# Binder Replacements at the Surface of a SocA-like Panacea Domain Protein

## Target and site

The target was an antitoxin SocA-like Panacea domain-containing protein from Neisseriaceae; the sequence studied may be one domain of it. The binder was a 94-residue minibinder.

Target sequence: MLNAYDVADFFLSPFEEEDGEQISNLKLQKLLYYAQGYALAILNRPLFAENIEHWQHGPVVPCIYRTYKKYGGSPLPAAHIEPDKYADEELVVLNRVRKEQGCYTAWALRNKTHQEAPWIQTRQGEVIGIALMGEYFRHALPQTDYNFNLEKLKTAVEDSFVSVPHFNGADDLEKWLEQ

Starting binder sequence: MKIKAEIYSDHIILKLIIPKDLAERFYDELAGGAPPEPSAPIFKPAILMREFPTDDPDEVQLNIALLMDEEEREKSEKLLLRIREILKEYRESQ

Folding the sequences together gives this model.
Amino acid sequence: MLNAYDVADFFLSPFEEEDGEQISNLKLQKLLYYAQGYALAILNRPLFAENIEHWQHGPVVPCIYRTYKKYGGSPLPAAHIEPDKYADEELVVLNRVRKEQGCYTAWALRNKTHQEAPWIQTRQGEVIGIALMGEYFRHALPQTDYNFNLEKLKTAVEDSFVSVPHFNGADDLEKWLEQ
Amino acid sequence: MKIKAEIYSDHIILKLIIPKDLAERFYDELAGGAPPEPSAPIFKPAILMREFPTDDPDEVQLNIALLMDEEEREKSEKLLLRIREILKEYRESQ
């Protein structure tokens, strides 16, 4: 299992977006919150063990906040990651958070968290519970329409049709790939 | 060759234990080439690829993650069909 610093390092690792918003401490805290929420929904486990707390400006991982407090509102320095530290399913989740949430400004993310049950239903200064986050994100993430129940694809090449069957699990998919 | 799969709510991961020449074909067709370092992940909009060594120096474990969220699902289904086709072509050429 990763720790919150491993997840922070992922978001701070160099990505060539010259025009993208740099990551401040405020934005980093929101990305950590979404990373944990996505992992609870998609992987059915937390990504890291460190607590997330309800603070005035949204969810915060206190140990990460303190580490980067000295930068104030300025962009945080880039990090370098060791890829072997991350499982593939963790990289997929982290990359999805970067894609879907990383495009927002820090204040836009802060405002979004104020509209979400995990922050709203937790008192100021208290820990945002894993059960509350998991319940919220399992219903909030659009992937519920994209569980692995592949619908048939229709591909027209000389009027031939090719489709992906419905798979009832990994064994069905494995057998299909072996045919 | 051996195929394992893992299914998540928004992606799948294929774990292919395959000959190195077949892995190179997957890199060429799916990723535009192999990574500069072994085990370095390749990120594309619909796909993540990463390889691991096996006990056999002539093969690798190639992990291919396909995103199945609404935006990427159609592309990933086409990639899955292409992966199956490549595996079949390789088996028939041996």

The site combined helical and loop surfaces of the target. One part offered the greasy side chains of Phe10, Phe15 and Leu91, another offered Leu173, Trp176 and Leu177, and charged residues such as Asp88, Glu89, Arg96, Lys99 and Glu100 lay between and around them. The starting binder met this surface with its strands, the loops between them and its second helix.

Everything reported here was computed, not measured: a structure prediction model supplied the poses, and its scoring of the interface, not a laboratory assay, settled each comparison. Each variant was compared with the reference, meaning the best design up to that point.

## 1. Leu14 to Val and Phe43 to Gln

This variant carried two replacements in the binder's strands, Leu14 to Val in strand 2 and Phe43 to Gln in strand 3. It was less likely to bind than the reference, by the model, so neither was kept. Leu14 had packed against the target's Leu173 and Leu177, and Phe43 against its Leu91 and Asn95. The variant's pose was too uncertain to read new contacts. Polar Gln probably suited the greasy surface near Leu91 less well than Phe, but the two effects cannot be separated.

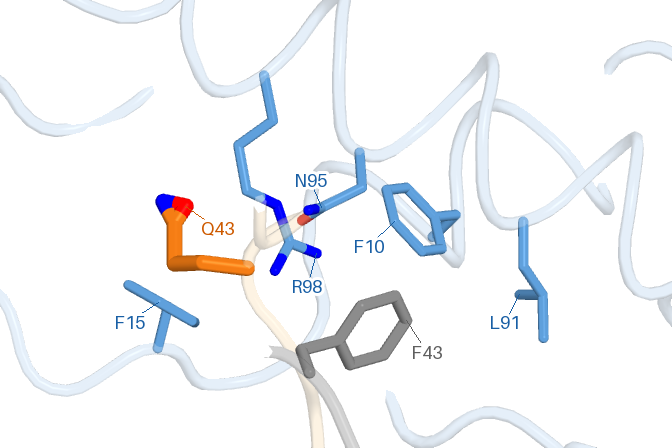
Close-up of Phe43 to Gln, with the variant laid onto the earlier design's pose: old side chain gray, new one orange, and target residues Phe10, Phe15, Leu91, Asn95 and Arg98 blue. In every panel, a dashed line is a polar contact in that particular model; the description keeps to bonds found in a majority of the models.

## 2. Ile12 to Leu and Lys88 to Met

Here the replacements were Ile12 to Leu in strand 2 and Lys88 to Met in helix 2. The variant was about as likely to bind as the reference, by the model, which therefore stayed unchanged. Ile12 had made only marginal contact with the target's Leu173, whereas Leu12 packed against it. Residue 88 stayed at the fringe, near the target's Gln179, with either side chain. Exchanging one greasy side chain for another of equal size probably changed little at position 12.

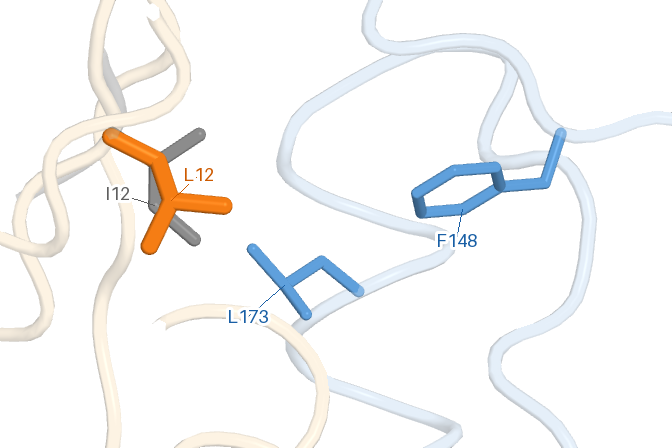
Close-up of Ile12 to Leu, with target residues Phe148 and Leu173.

## 3. Leu48 to Arg and Gln61 to Glu

Leu48 to Arg in strand 4 was combined with Gln61 to Glu in strand 5. By the model, this variant was far less likely to bind, and the reference was retained. Leu48 had packed against the target's Leu91 and Val92, while Gln61 had no steady target contact. No reliable pose emerged for the variant. A charged Arg was probably a poor substitute for Leu against two greasy neighbors, though the contribution of Glu61 remains unknown.

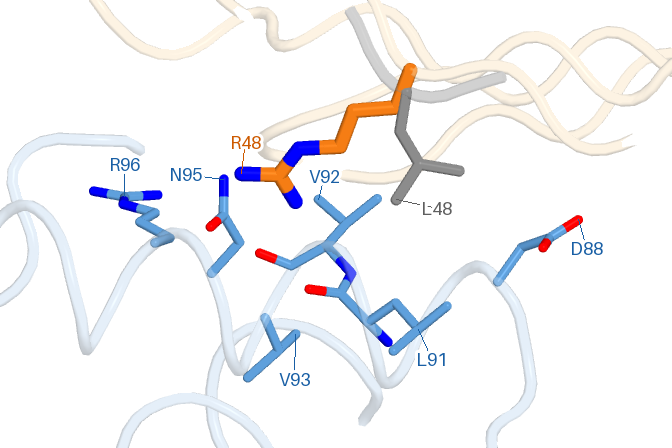
Close-up of Leu48 to Arg, with the variant laid onto the earlier design's pose and target residues Asp88, Leu91, Val92, Val93, Asn95 and Arg96.

## 4. Leu48 to Met and Asp69 to Asn

The next variant paired Leu48 to Met in strand 4 with Asp69 to Asn in the loop before helix 2. It was more likely to bind, by the model, and both replacements were carried into the reference. Met48 kept the packing on the target's Leu91 and Val92 and also reached Asp88. Asp69 had placed a negative charge near the target's Glu100; Asn69 instead packed against the target's Arg96. Removing that like-charge pairing may have helped, but the gain belongs to the pair.

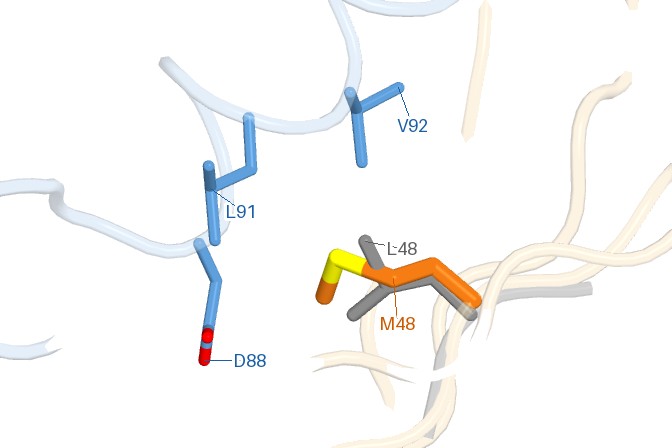
Close-up of Leu48 to Met, with target residues Asp88, Leu91 and Val92.

## 5. Ile3 to Val and Met48 to Val

Two strand residues were shortened, Ile3 to Val in strand 1 and Met48 to Val in strand 4. The model rated the variant about as likely to bind, and the reference was not changed. Val3 lost packing on the target's Glu174 but kept Leu177 and Glu178, and its backbone gained a hydrogen bond to Glu178. Val48 touched only Val92, without Asp88 or Leu91. Both positions stayed greasy, which may be why the smaller side chains were tolerated together.

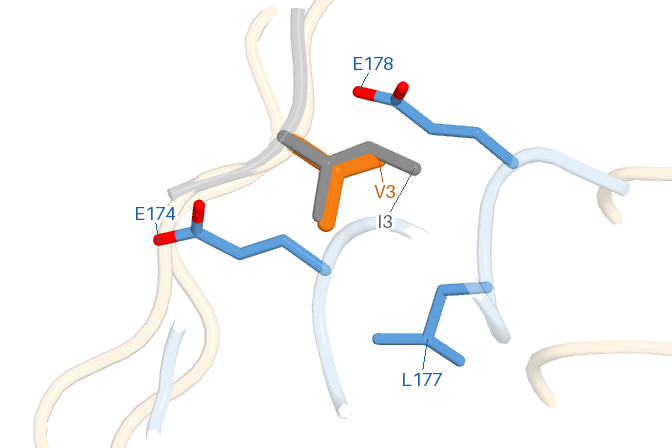
Close-up of Ile3 to Val, with target residues Glu174, Leu177 and Glu178.

## 6. Arg50 to Glu and Phe52 to Tyr

Both replacements lay in strand 4: Arg50 to Glu and Phe52 to Tyr. The variant was far less likely to bind than the reference, by the model, and was set aside. Arg50 had formed a salt bridge with the target's Asp88, hydrogen-bonded through its side chain to the backbone of Pro83 and Tyr86, and packed on Leu91. Phe52 had only grazed Asp88. The new pose was not dependable, but Glu50 would put a negative charge where Asp88 already supplies one, a likely source of repulsion.

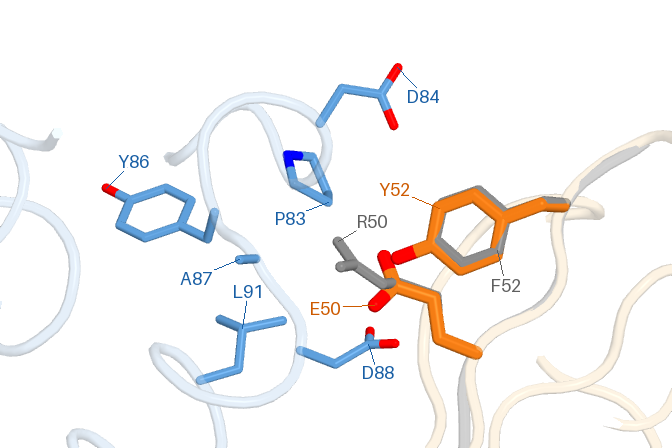
Close-up of Arg50 to Glu and Phe52 to Tyr, with the variant laid onto the earlier design's pose and target residues Pro83, Asp84, Tyr86, Ala87, Asp88 and Leu91.

## 7. Arg50 to Gln and Glu77 to Val

Arg50 to Gln was tested alongside Glu77 to Val in helix 2. Once again the variant was far less likely to bind, by the model, and the reference stood. Glu77 had packed against the target's Phe148 and Val164; Arg50 had the contacts described above. Neither new side chain could be placed with confidence. Gln is polar but uncharged, so it could not replace the salt bridge to the target's Asp88, a plausible part of the loss.

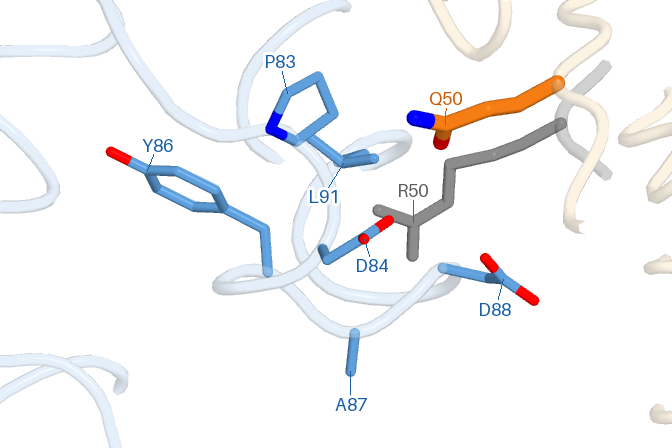
Close-up of Arg50 to Gln, with target residues Pro83, Asp84, Tyr86, Ala87, Asp88 and Leu91.

## 8. Arg50 to Asn and Leu87 to Met

This variant joined Arg50 to Asn with Leu87 to Met in helix 2. By the model it was far less likely to bind, leaving the reference as it was. Leu87 had packed on the target's Leu177, and no trustworthy contacts could be read for either new residue. Asn is neutral and shorter than Arg, so losing the charge opposite the target's Asp88 again offers a likely, though not isolated, explanation.

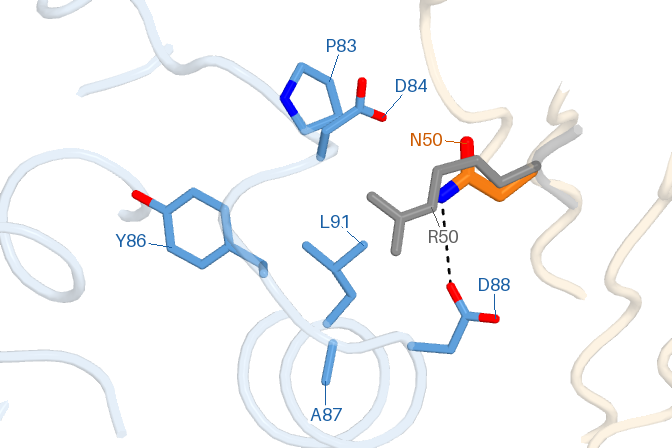
Close-up of Arg50 to Asn, with target residues Pro83, Asp84, Tyr86, Ala87, Asp88 and Leu91.

## 9. Ser39 to Gly and Phe43 to Leu

Ser39 to Gly, in a loop, accompanied Phe43 to Leu in strand 3. The variant was more likely to bind than the reference, by the model, and both replacements were carried forward. Ser39 had only brushed the target's Pro83 and Asp84, and Gly39 made no steady contact. Phe43 had packed on Phe10, Phe15, Leu91 and Asn95; Leu43 kept the two Phe contacts, while the backbone of neighboring Lys44 gained a hydrogen bond to Asn95. The smaller greasy side chain may have fitted better, but Gly39 could also have contributed.

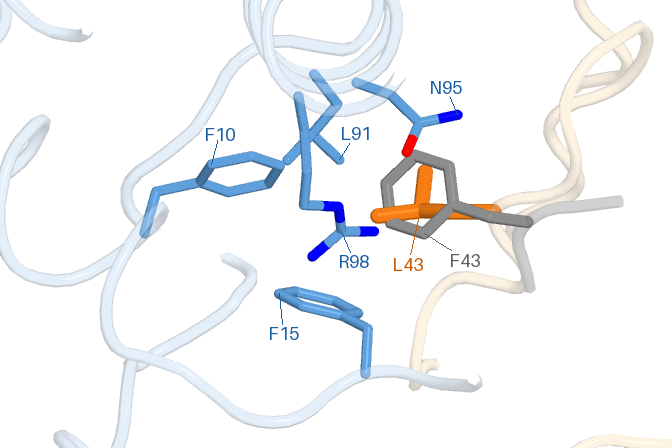
Close-up of Phe43 to Leu, with target residues Phe10, Phe15, Leu91, Asn95 and Arg98.

## 10. His11 to Trp and Leu43 to Arg

His11 to Trp in strand 2 was combined with Leu43 to Arg in strand 3. This variant was far less likely to bind, by the model, and neither replacement was kept. His11 had packed on the target's Val92, with its backbone hydrogen-bonded to Tyr146, while Leu43 had packed on Phe10 and Phe15. The variant's own contacts were unresolved. A charged Arg probably suited the two Phe side chains poorly; the effect of the bulkier Trp cannot be told apart.

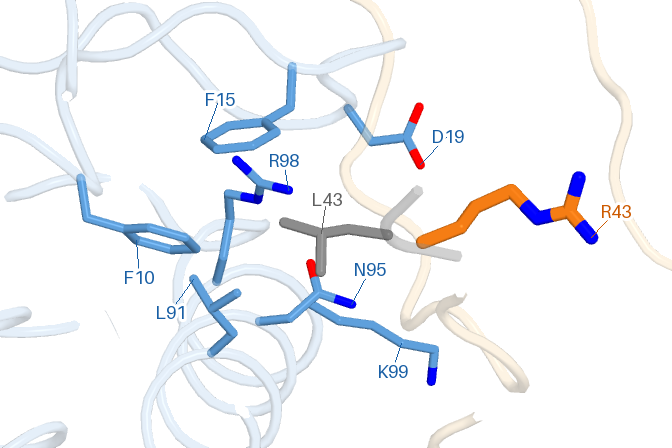
Close-up of Leu43 to Arg, with the variant laid onto the earlier design's pose and target residues Phe10, Phe15, Asp19, Leu91, Asn95, Arg98 and Lys99.

## 11. Arg84 to His

A single replacement was made in helix 2, Arg84 to His. By the model, the variant was more likely to bind, and His84 entered the reference. Both side chains hydrogen-bonded to the backbone of the target's Trp176 and packed on Trp176 and Leu177. Elsewhere, the binder's Met68 gained packing on Thr144, while Glu77 lost Val164 and Leu81 lost Ser163. These contacts do not clearly explain the gain, although it can be credited to His84 alone.

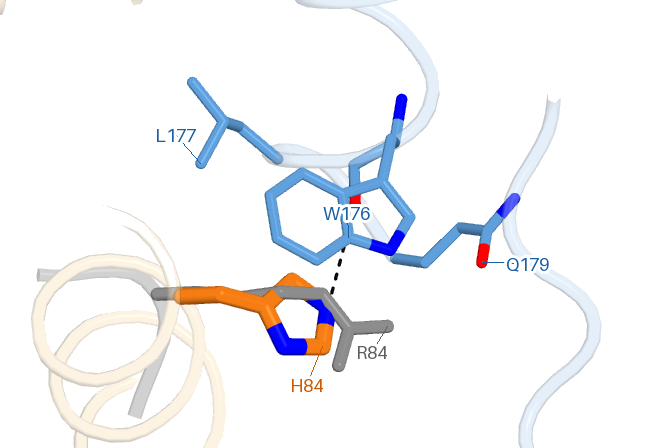
Close-up of Arg84 to His, with target residues Trp176, Leu177 and Gln179.

## 12. Glu77 to Asp

Glu77 to Asp, also in helix 2, was tested alone. The variant was about as likely to bind, by the model, so the reference kept Glu77. Glu77 had packed on the target's Phe148; Asp77 did the same and added Leu153. Asp carries the same charge on a shorter side chain, which may be why so little changed.

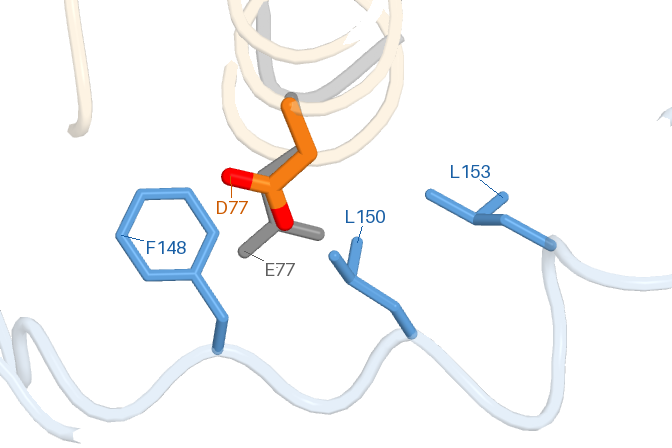
Close-up of Glu77 to Asp, with target residues Phe148, Leu150 and Leu153.

## 13. Pro41 to Leu

Another single replacement, Pro41 to Leu, fell in a loop. The model saw no real difference in how likely the variant was to bind, and the reference was unchanged. Both side chains packed on the target's Pro83 and Leu91. Farther away, the binder's Met48 exchanged Val92 for Leu91, and Arg73 lost a hydrogen bond to the backbone of Asn147. Since both residues are greasy, the local surface was probably served about equally well.

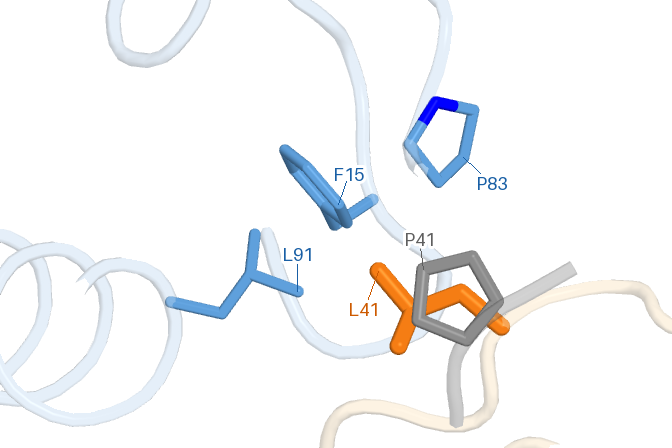
Close-up of Pro41 to Leu, with target residues Phe15, Pro83 and Leu91.

## 14. His11 to Tyr and Glu77 to Ile

His11 to Tyr in strand 2 was paired with Glu77 to Ile in helix 2. The variant was far less likely to bind than the reference, by the model, and was not adopted. Tyr11 packed on the target's Ile42, Leu43, Glu89 and Val92, but the backbone hydrogen bond to Tyr146 was gone. Ile77 exchanged Phe148 for Leu150 and Leu153. Elsewhere, the binder's Ala5 lost Ala170 and its Tyr8 lost Leu43. The larger Tyr may have disturbed the strand's placement, but the contacts do not settle which replacement did the harm.

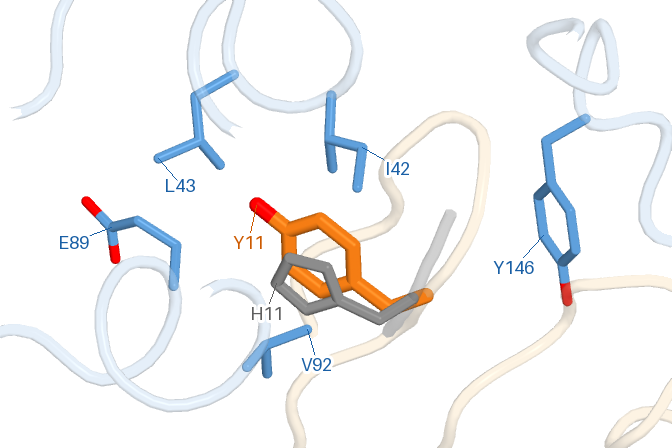
Close-up of His11 to Tyr, with target residues Ile42, Leu43, Glu89, Val92 and Tyr146.

## 15. Leu43 to Ser and Ala65 to Met

Leu43 to Ser in strand 3 came together with Ala65 to Met in strand 5. By the model, the variant was far less likely to bind, and the reference remained in place. Leu43 had packed on the target's Phe10, Phe15 and Asn95, while Ala65 had barely met Val92. No firm pose was available for comparison. Small, polar Ser would offer little to the two Phe side chains, a probable contributor alongside the untested effect of Met65.

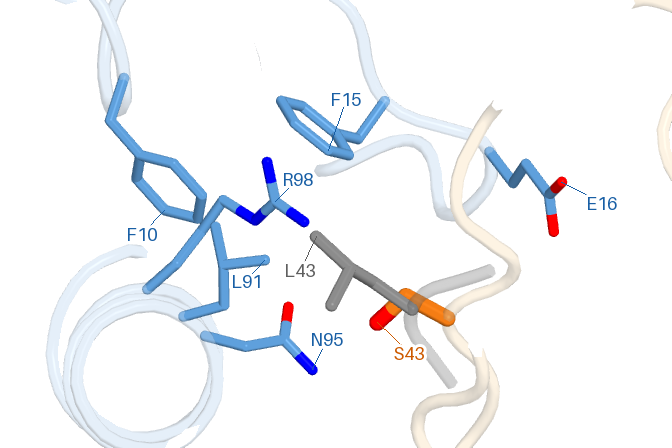
Close-up of Leu43 to Ser, with the variant laid onto the earlier design's pose and target residues Phe10, Phe15, Glu16, Leu91, Asn95 and Arg98.

## 16. Ala34 to Pro and Leu43 to Phe

Ala34 to Pro, in a loop, was joined by Leu43 to Phe in strand 3. The variant was less likely to bind, by the model, and the reference kept Ala34 and Leu43. Residue 34 had no steady target contact before or after. Phe43 packed on the target's Leu91 and Asn95 but lost Phe10 and Phe15; the Lys44 backbone hydrogen bond to Asn95 and the Asn69 hydrogen bond to Glu100 also disappeared. The bulkier Phe may have fitted less well, though Pro34 could have contributed.

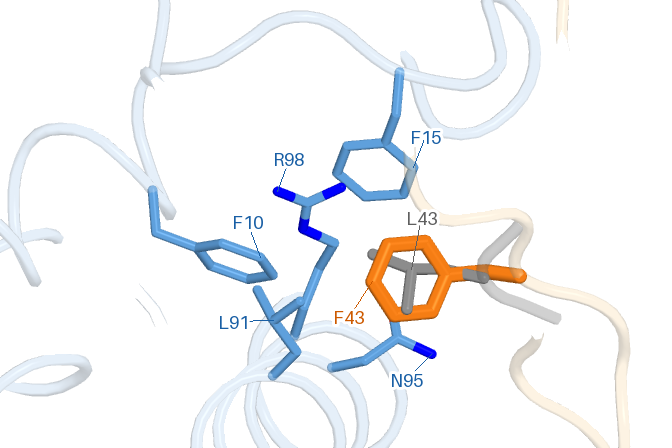
Close-up of Leu43 to Phe, with target residues Phe10, Phe15, Leu91, Asn95 and Arg98.

## Final design

The best design overall was the reference reached with Arg84 to His. It carried Ser39 to Gly, Phe43 to Leu, Leu48 to Met, Asp69 to Asn and Arg84 to His, and was far more likely to bind than the starting binder, by the model.

Final binder sequence: MKIKAEIYSDHIILKLIIPKDLAERFYDELAGGAPPEPGAPILKPAIMMREFPTDDPDEVQLNIALLMNEEEREKSEKLLLRIHEILKEYRESQ

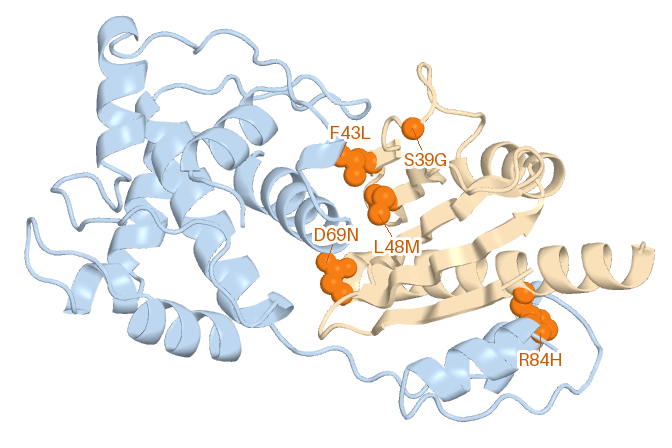
The whole final complex, with the target pale blue, the binder pale orange, and the side chains that differ from the start shown as orange spheres.

## What this target wants from a binder

The predictions favor Arg at position 50, facing the target's Asp88 and the backbone of Pro83 and Tyr86. Glu, Gln and Asn all accompanied large losses, although each came with a second replacement. At position 43, near the target's Phe10 and Phe15, they favor a greasy side chain, with Leu apparently preferable to Phe; Gln, Arg and Ser are best avoided, again with the caution that every test was paired.

Position 48 also calls for a greasy residue against Leu91 and Val92. Met appeared in an improved pair and Val in a neutral one, whereas Arg accompanied a large loss. At position 69, neutral Asn looks preferable to Asp near the target's Glu100, but its share of the gain was never isolated. His at position 84, against Trp176 and Leu177, has the clearest support because it was tested alone.

Some positions were forgiving: Pro or Leu served at 41, and Glu or Asp at 77. Greasy replacements at 77 appeared only in much weaker pairs, so they carry risk without clear blame. His11 is best kept, since both Trp and Tyr accompanied large losses. Overall, the predictions favor greasy side chains against the greasy patches, positive charge opposite Asp88, and no added negative charge beside the target's acidic residues.